Student: What is the target, and where does the binder sit?

Tutor: It is large ribosomal subunit protein uL10 from Puniceicoccales, possibly just one domain. The site is largely helical, with leucine-rich surfaces bordered by polar side chains and loops.

Student: The target sequence is: MQPEKKFLVEEVGQYLEKSDYVYLADFERVTVAETEELRRILAEVGAEFHVVKNRILKIAASDREMPIEEENYRGPTALVVGGENAAGVAKALEKFFKDKKKLEIKGGVLDNNPLSASQISDLAKLPSKEILQAQLLGLLNQPASQMVRIIQAVPQGLLNVLHAKSEQDG

The starting minibinder, our first reference, is: SRAERRRRFREYFDELKEALEKLKKKVEEEGGEEDAEEFEKRIELVLKIFSLLFFFFPDFDKDSAFSEAMRKLQ

Predicted complex (target, then binder):
């Protein structure tokens, strides 16, 4: 492997280690001004993005056994990593896409499980941590005979995959 | 590590489910099968919200809200 290519692979590998998730987005036609705005938005949630070559990303992801699906390596790729909150980052990216019609999410990985663009969109719709915590406590404090309709949008397909993985790892 | 976190998830999930199934039994004894069926929907919601918090908010299992929720079930 050429030294410059080896350096790039290591650099992308370090990005992949910044969080338990990675998102891949289509970077086509994103302008310099839009890039500056995106960096500011992502910084607010502790995340960052990096434009990467798909061949380099494929090598770096393979070295770490990350299950990035083959279709996600098509077209110019922005790698989004970092932050404490995968759902908050997904929400920020979806808002950017709605506002600019650019940077469409192609897919990603969460806890070493591949995510489709549809699953990441569902993740972006999650209520905040505080709202979810209040709902949990409310359900636990309500009278036992009372039926509760608090949450409607639950990404069940994503939860099913994560639940199955936890049983397999245990 | 991810494997350790997933193991802790399964342990907490199973504990929560077991505690709620015991409450369902009490609900059935006091209010009958119809009340138990309605409580089952509540169990499903609790488990879904717990799973969302655990998987998507990495420090949740260290949070005081999580500790309080588990304590109220005991």
């Amino acid at each position: 492997m050429q030294p410059e290519k080896k350096f790039l692979v290591e650099e992308v590998g370090q990005y992949l280690e910044k969080s338990d998730y990675v998102y891949l987005a289509d970077f086509e036609r994103v302008t310099v001004a839009e890039t500056e705005e995106l960096r500011r938005i992502l910084a607010e949630v502790g995340a960052e993005f990096h434009v990467v070559k798909n061949r380099i990303l494929k090598i770096a992801a393979s070295d770490r056994e990350m299950p990035i699906e083959e279709e996600n390596y098509r077209g110019p790729t922005a790698l989004v990593v970092g932050g404490e909150n995968a759902a908050g980052v997904a929400k920020a990216l979806e808002k950017f896409f709605k506002d600019k019609k650019k940077l469409e999410i192609k897919g990603g990985v969460l806890d070493n499980n591949p995510l489709s663009a549809s699953q990441i969109s569902d993740l972006a719709k999650l209520p905040s941590k505080e709202i979810l915590q209040a709902q949990l406590l409310g359900l636990l404090n309500q009278p036992a005979s009372q039926m509760v309709r608090i949450i409607q949008a639950v990404p069940q397909g994503l939860l099913n995959v994560l639940h199955a993985k936890s049983e397999q790892d245990g | 590590s991810r494997a350790e976190r997933r193991r802790r998830f399964r342990e907490y999930f199973d504990e929560l489910k077991e505690a709620l199934e015991k409450l369902k039994k009490k609900v059935e004894e006091e209010g009958g099968e119809e009340d138990a069926e309605e409580f089952e929907k509540r169990i499903e919601l609790v488990l879904k919200i717990f799973s969302l918090l655990f998987f998507f908010f990495p420090d949740f299992d260290k949070d005081s809200a999580f500790s309080e929720a588990m304590r109220k079930l005991q």

How are variants judged?

Tutor: Each is compared with the reference, the best design so far. All structures and outcomes are computed, not measured.

Student: What do R2K, D35A, V46A and F60M do?

Tutor: They give a much poorer predicted binder. Binder R2 had a salt bridge to target D20, V46 lay against target L139, and F60 against target Q133 and L136; D35 had no stable contact. The variant has no reliable pose, so the cause is unresolved.

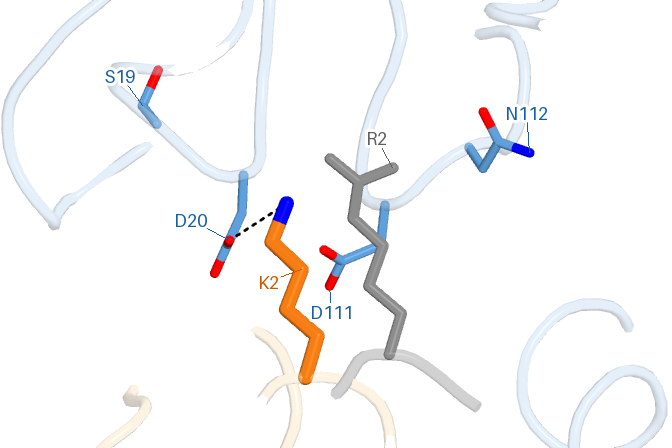
R2K near target D20 and D111, with the old side chain gray, the new orange and target residues blue. Only one of the repeated predictions is pictured each time, with dashes for its possible hydrogen bonds; only those that persist from model to model count as bonds in the text.

Student: And R42D with K48N?

Tutor: The pair is predicted to weaken binding. In the binder's second helix, R42 hydrogen-bonded to the backbone of target Q142 and P143, and K48 to target Q156. The shorter replacements may not reach, though their placement is uncertain.

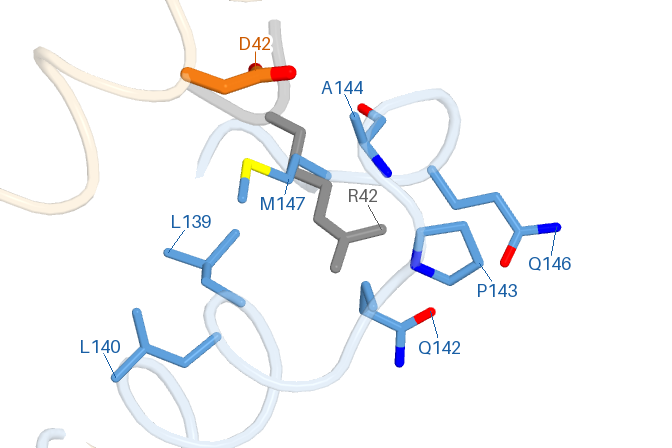
R42D with target L139, Q142 and P143.

Student: What about R10Y and L53M?

Tutor: Predicted binding is far weaker. Binder R10 touched target E167, while L53 nestled among target K129, L132, Q133 and L136. Flexible methionine might fit there less snugly, but no dependable pose emerges, and either change could be responsible.

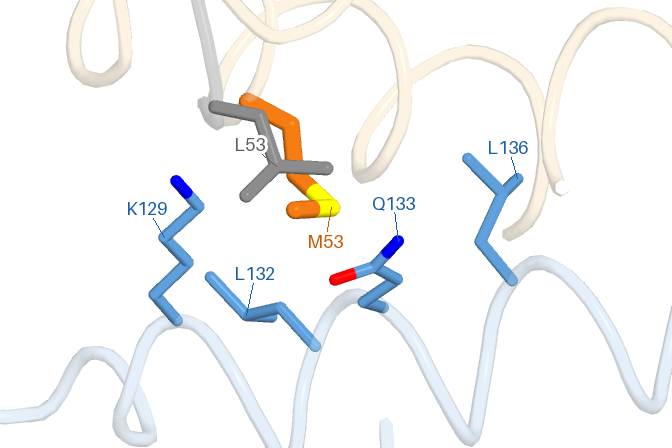
L53M among target K129, L132, Q133 and L136.

Student: Next, V46W and P58Y?

Tutor: This is a much poorer predicted binder, with no settled pose. Tryptophan may be too bulky where binder V46 met target L139. The tyrosine replaces a loop proline that only grazed target E84, and could also contribute.

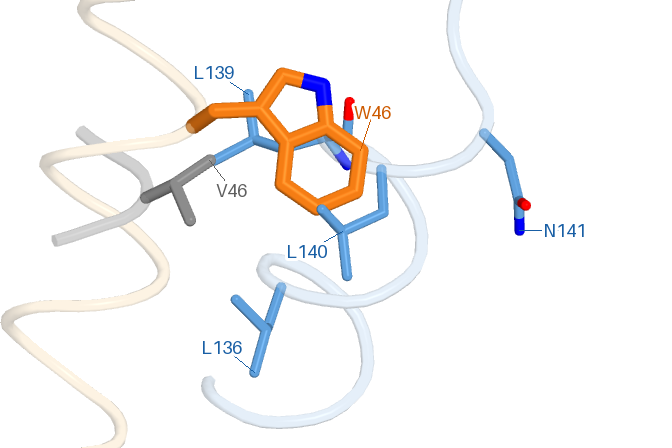
V46W laid onto the earlier design's pose, near target L136, L139 and L140.

Student: How do F9Y and L23Q fare?

Tutor: They are predicted to strengthen binding, and this variant becomes the reference. In the binder's first helix, F9 rested on target H163. Tyrosine keeps that contact, adds a hydrogen bond to it and reaches target S166. A hydroxyl plausibly suits this polar edge, although L23Q, without lasting target contact, may also matter.

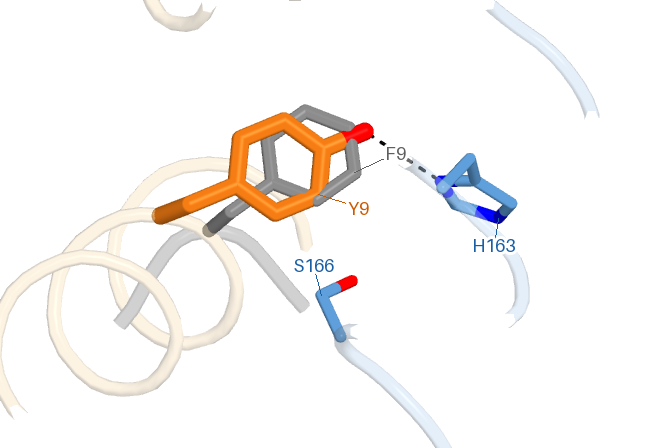
F9Y beside target H163 and S166.

Student: Then Y9Q with F13R?

Tutor: The result is a far poorer predicted binder. Both binder rings lay against target H163, so removing them together may strip its support. The new side chains cannot be placed reliably.

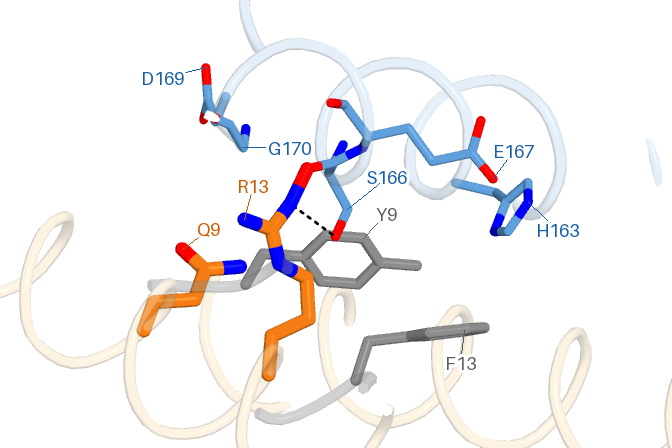
F13R and Y9Q near target H163, S166 and E167.

Student: What happens with I49L and P58K?

Tutor: We get a better predicted binder and a new reference. Binder position 49 keeps target L136 and I151 while trading L132 for Q135. In the loop, K58 forms a backbone hydrogen bond with target E84, perhaps because lysine has the amide hydrogen proline lacks. Either change could account for the gain, which comes despite binder R2 losing its salt bridge.

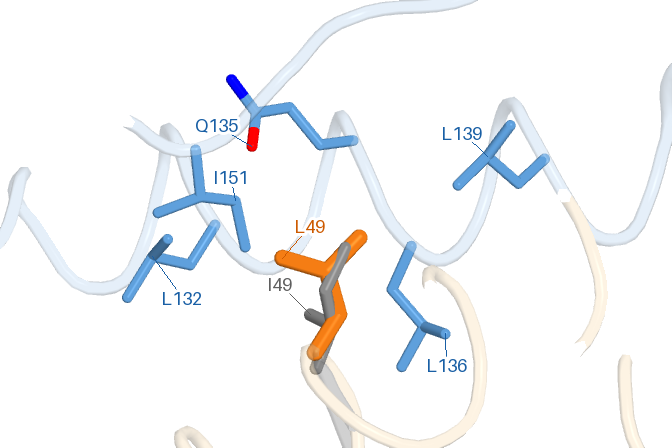
I49L with target L132, Q135, L136 and I151.

Student: And F13R, R42V, L52I and F56L together?

Tutor: They are predicted to weaken binding. The pose shifts, and binder R13 lacks the old ring's contact with target H163. Valine cannot make R42's side-chain hydrogen bonds to the target backbone at L139 and Q142 through A144. Binder I52 moves from around target L126 and L159 to V161 and L162, while L56 touches less than phenylalanine did but bonds to target A86. Their effects cannot be separated.

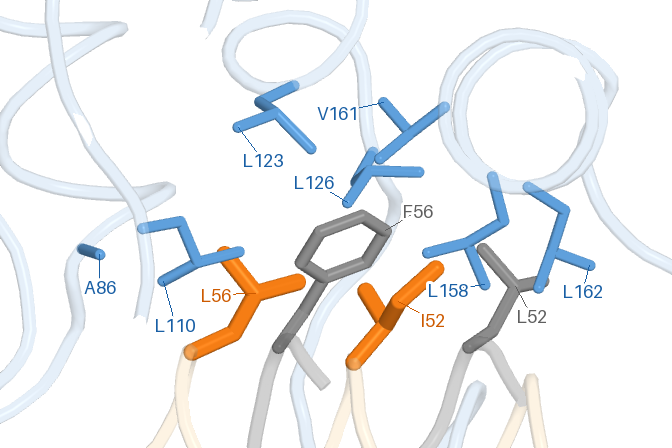
F56L and L52I near target A86, L110, L123 and L162.

Student: What of F13Y, E18K, F56L and K72R?

Tutor: This set is a better predicted binder and is carried forward. Binder Y13 goes beyond the old packing to hydrogen-bond with target H163 and E167. L56 retains target L110 and L123 and gains a backbone hydrogen bond with A86, so leucine is evidently acceptable there in this combination. Binder K18 has no regular target partner, and R72 only brushes target N141.

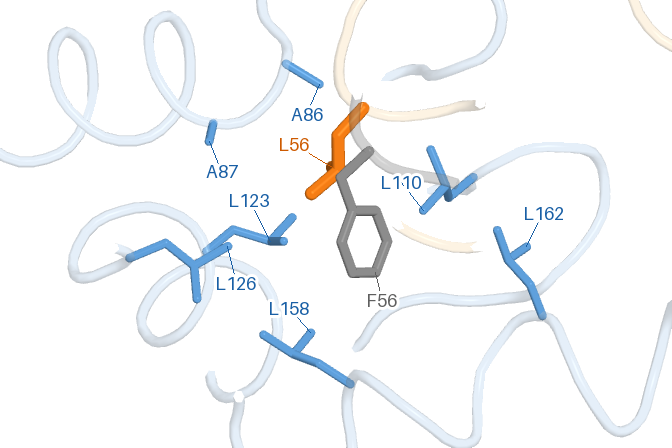
F56L with target A86, L110 and L123.

Student: How about S51P and F60L?

Tutor: They are predicted to weaken binding greatly, leaving no trustworthy pose. Binder S51 touched target L162, and proline there probably disrupts the second helix. Leucine may also cover target Q133 and L136 less well than binder F60 did.

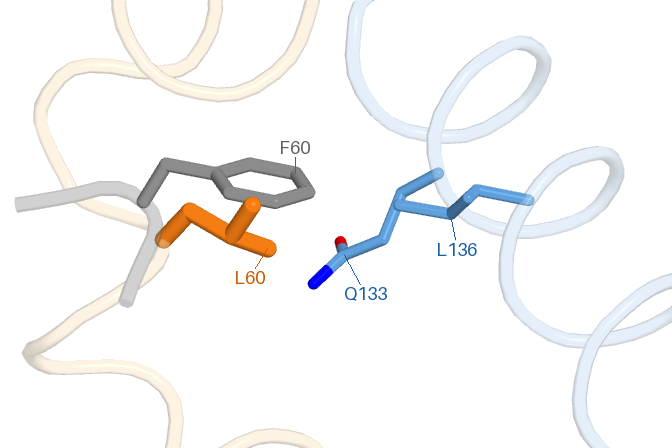
F60L laid onto the earlier design's pose, beside target Q133 and L136.

Student: And V46A with S64P?

Tutor: Predicted binding strengthens, making this the reference. Binder A46 keeps target L139 but releases L140, which binder L16 and L73 now touch. A smaller side chain may let the helices settle closer. P64, in the third helix, has no persistent target contact but could influence the fold. V46A also appeared in the first variant, so that loss may reflect its companions or the different background.

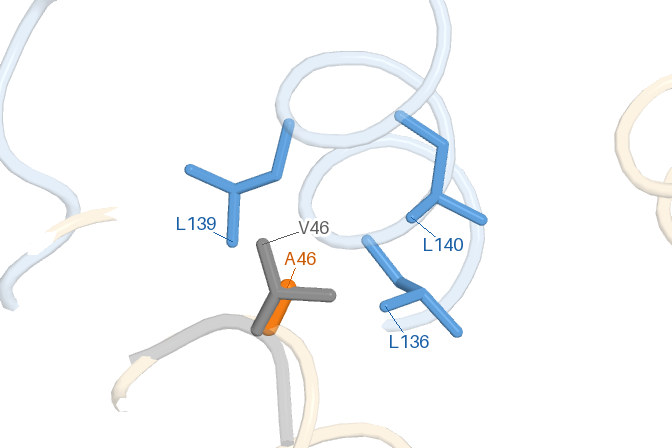
V46A near target L136, L139 and L140.

Student: What do Y13T, R42Y, S51I and F55D give?

Tutor: A much poorer predicted binder, whose pose is uncertain. Binder Y13 lay on target S166, S51 on L162, and R42 bonded to the target backbone. F55 touched target D20, L110, D111 and L162, so aspartate would put negative charge beside acids and leucines. That seems unfavorable, but it is not tested alone.

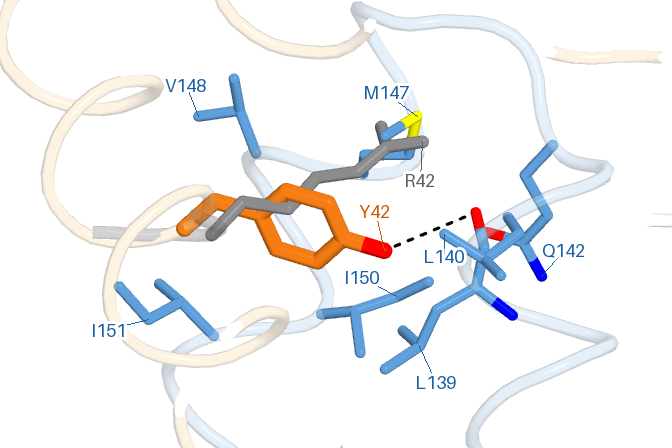
R42Y near target L139, Q142 and V148.

Student: What about R2H and F50I?

Tutor: Binding is predicted to be far weaker. Binder R2 had a salt bridge with target E17 and a hydrogen bond to N112; histidine merely skims target D20. Binder I50 only grazes target L136, where phenylalanine sat firmly, and binder L45 and L49 lose target L159. Both replacements seem to lack the necessary reach.

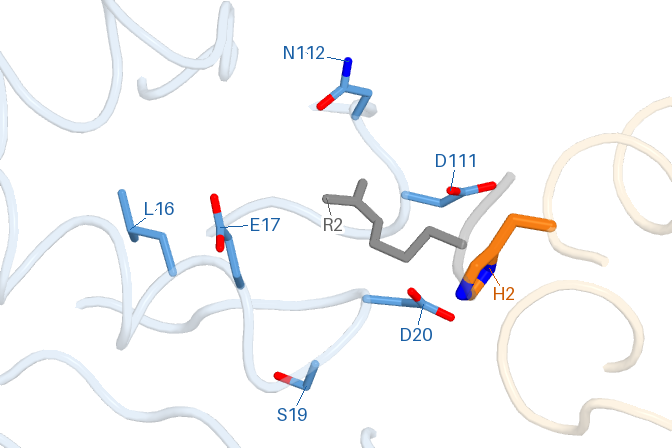
R2H near target E17, D20 and N112.

Student: And D14N with D35G?

Tutor: Predicted binding is essentially unchanged, and the reference stays. Neither binder position has sustained target contact before or after, which likely explains the tolerance.

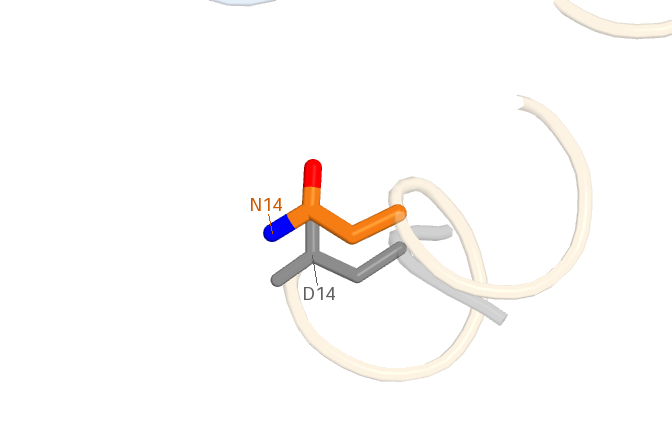
D14N, with no target residue close enough to be drawn.

Student: How do F39L, L49I, L56M and F57I fare?

Tutor: They make a much poorer predicted binder. Binder position 39 loses target A144, position 49 loses target Q135 and L159, and position 57 loses target L132. Binder M56 keeps its bond to target A86 but exchanges L110 for L126. Thinner packing in several places probably adds up.

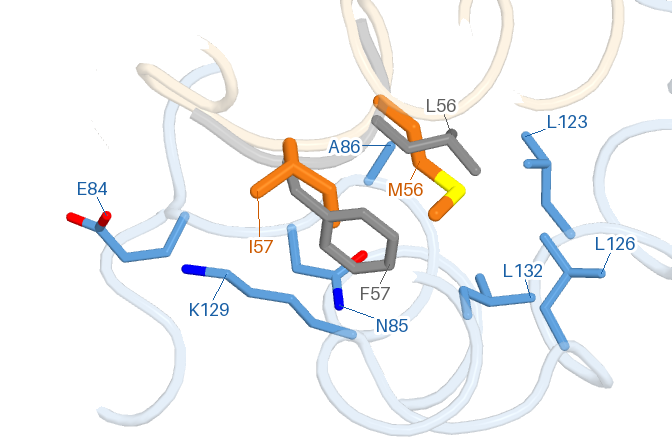
L56M and F57I near target N85, A86, L123 and L132.

Student: Which design is best overall?

Tutor: The one completed by V46A and S64P, which also carries F9Y, L23Q, I49L, P58K, F13Y, E18K, F56L and K72R. It is a far better predicted binder than the start, with a confidently modelled interface.

Its sequence is: SRAERRRRYREYYDELKKALEKQKKKVEEEGGEEDAEEFEKRIELALKLFSLLFFLFKDFDKDPAFSEAMRRLQ

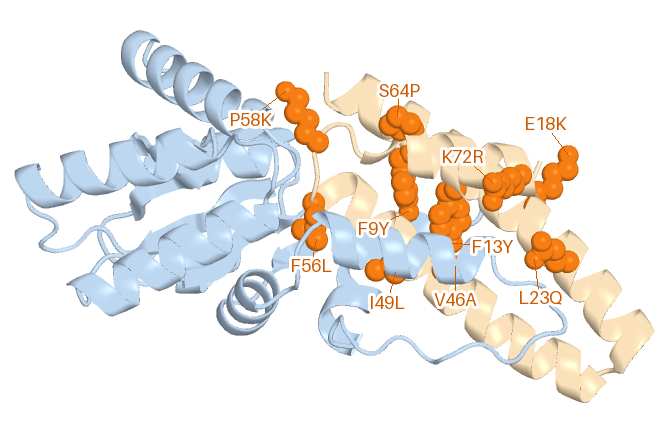
The final complex, with the target pale blue, the binder pale orange and side chains that differ from the start as orange spheres.

Student: So what does this target want from a binder?

Tutor: The predictions favor a hydrophobic second helix and adjoining loop against the target's leucines: binder leucines at 45, 49, 52, 53 and 56, phenylalanines at 39, 50, 55, 57 and 60, and a small residue at 46. Around that core, they favor binder R42 reaching the target backbone, K58 pairing backbones with target E84, and R2 near the acidic E17 and D20. Tyrosines at binder 9 and 13 accompany gains near target H163 and S166, though their hydrogen bonds do not persist in the final model.

They argue against proline inside the second helix, bulk at binder 46, acid at 42 or 55, and trimming the core rings other than F56. Because changes come in groups, each single-position preference remains an inference.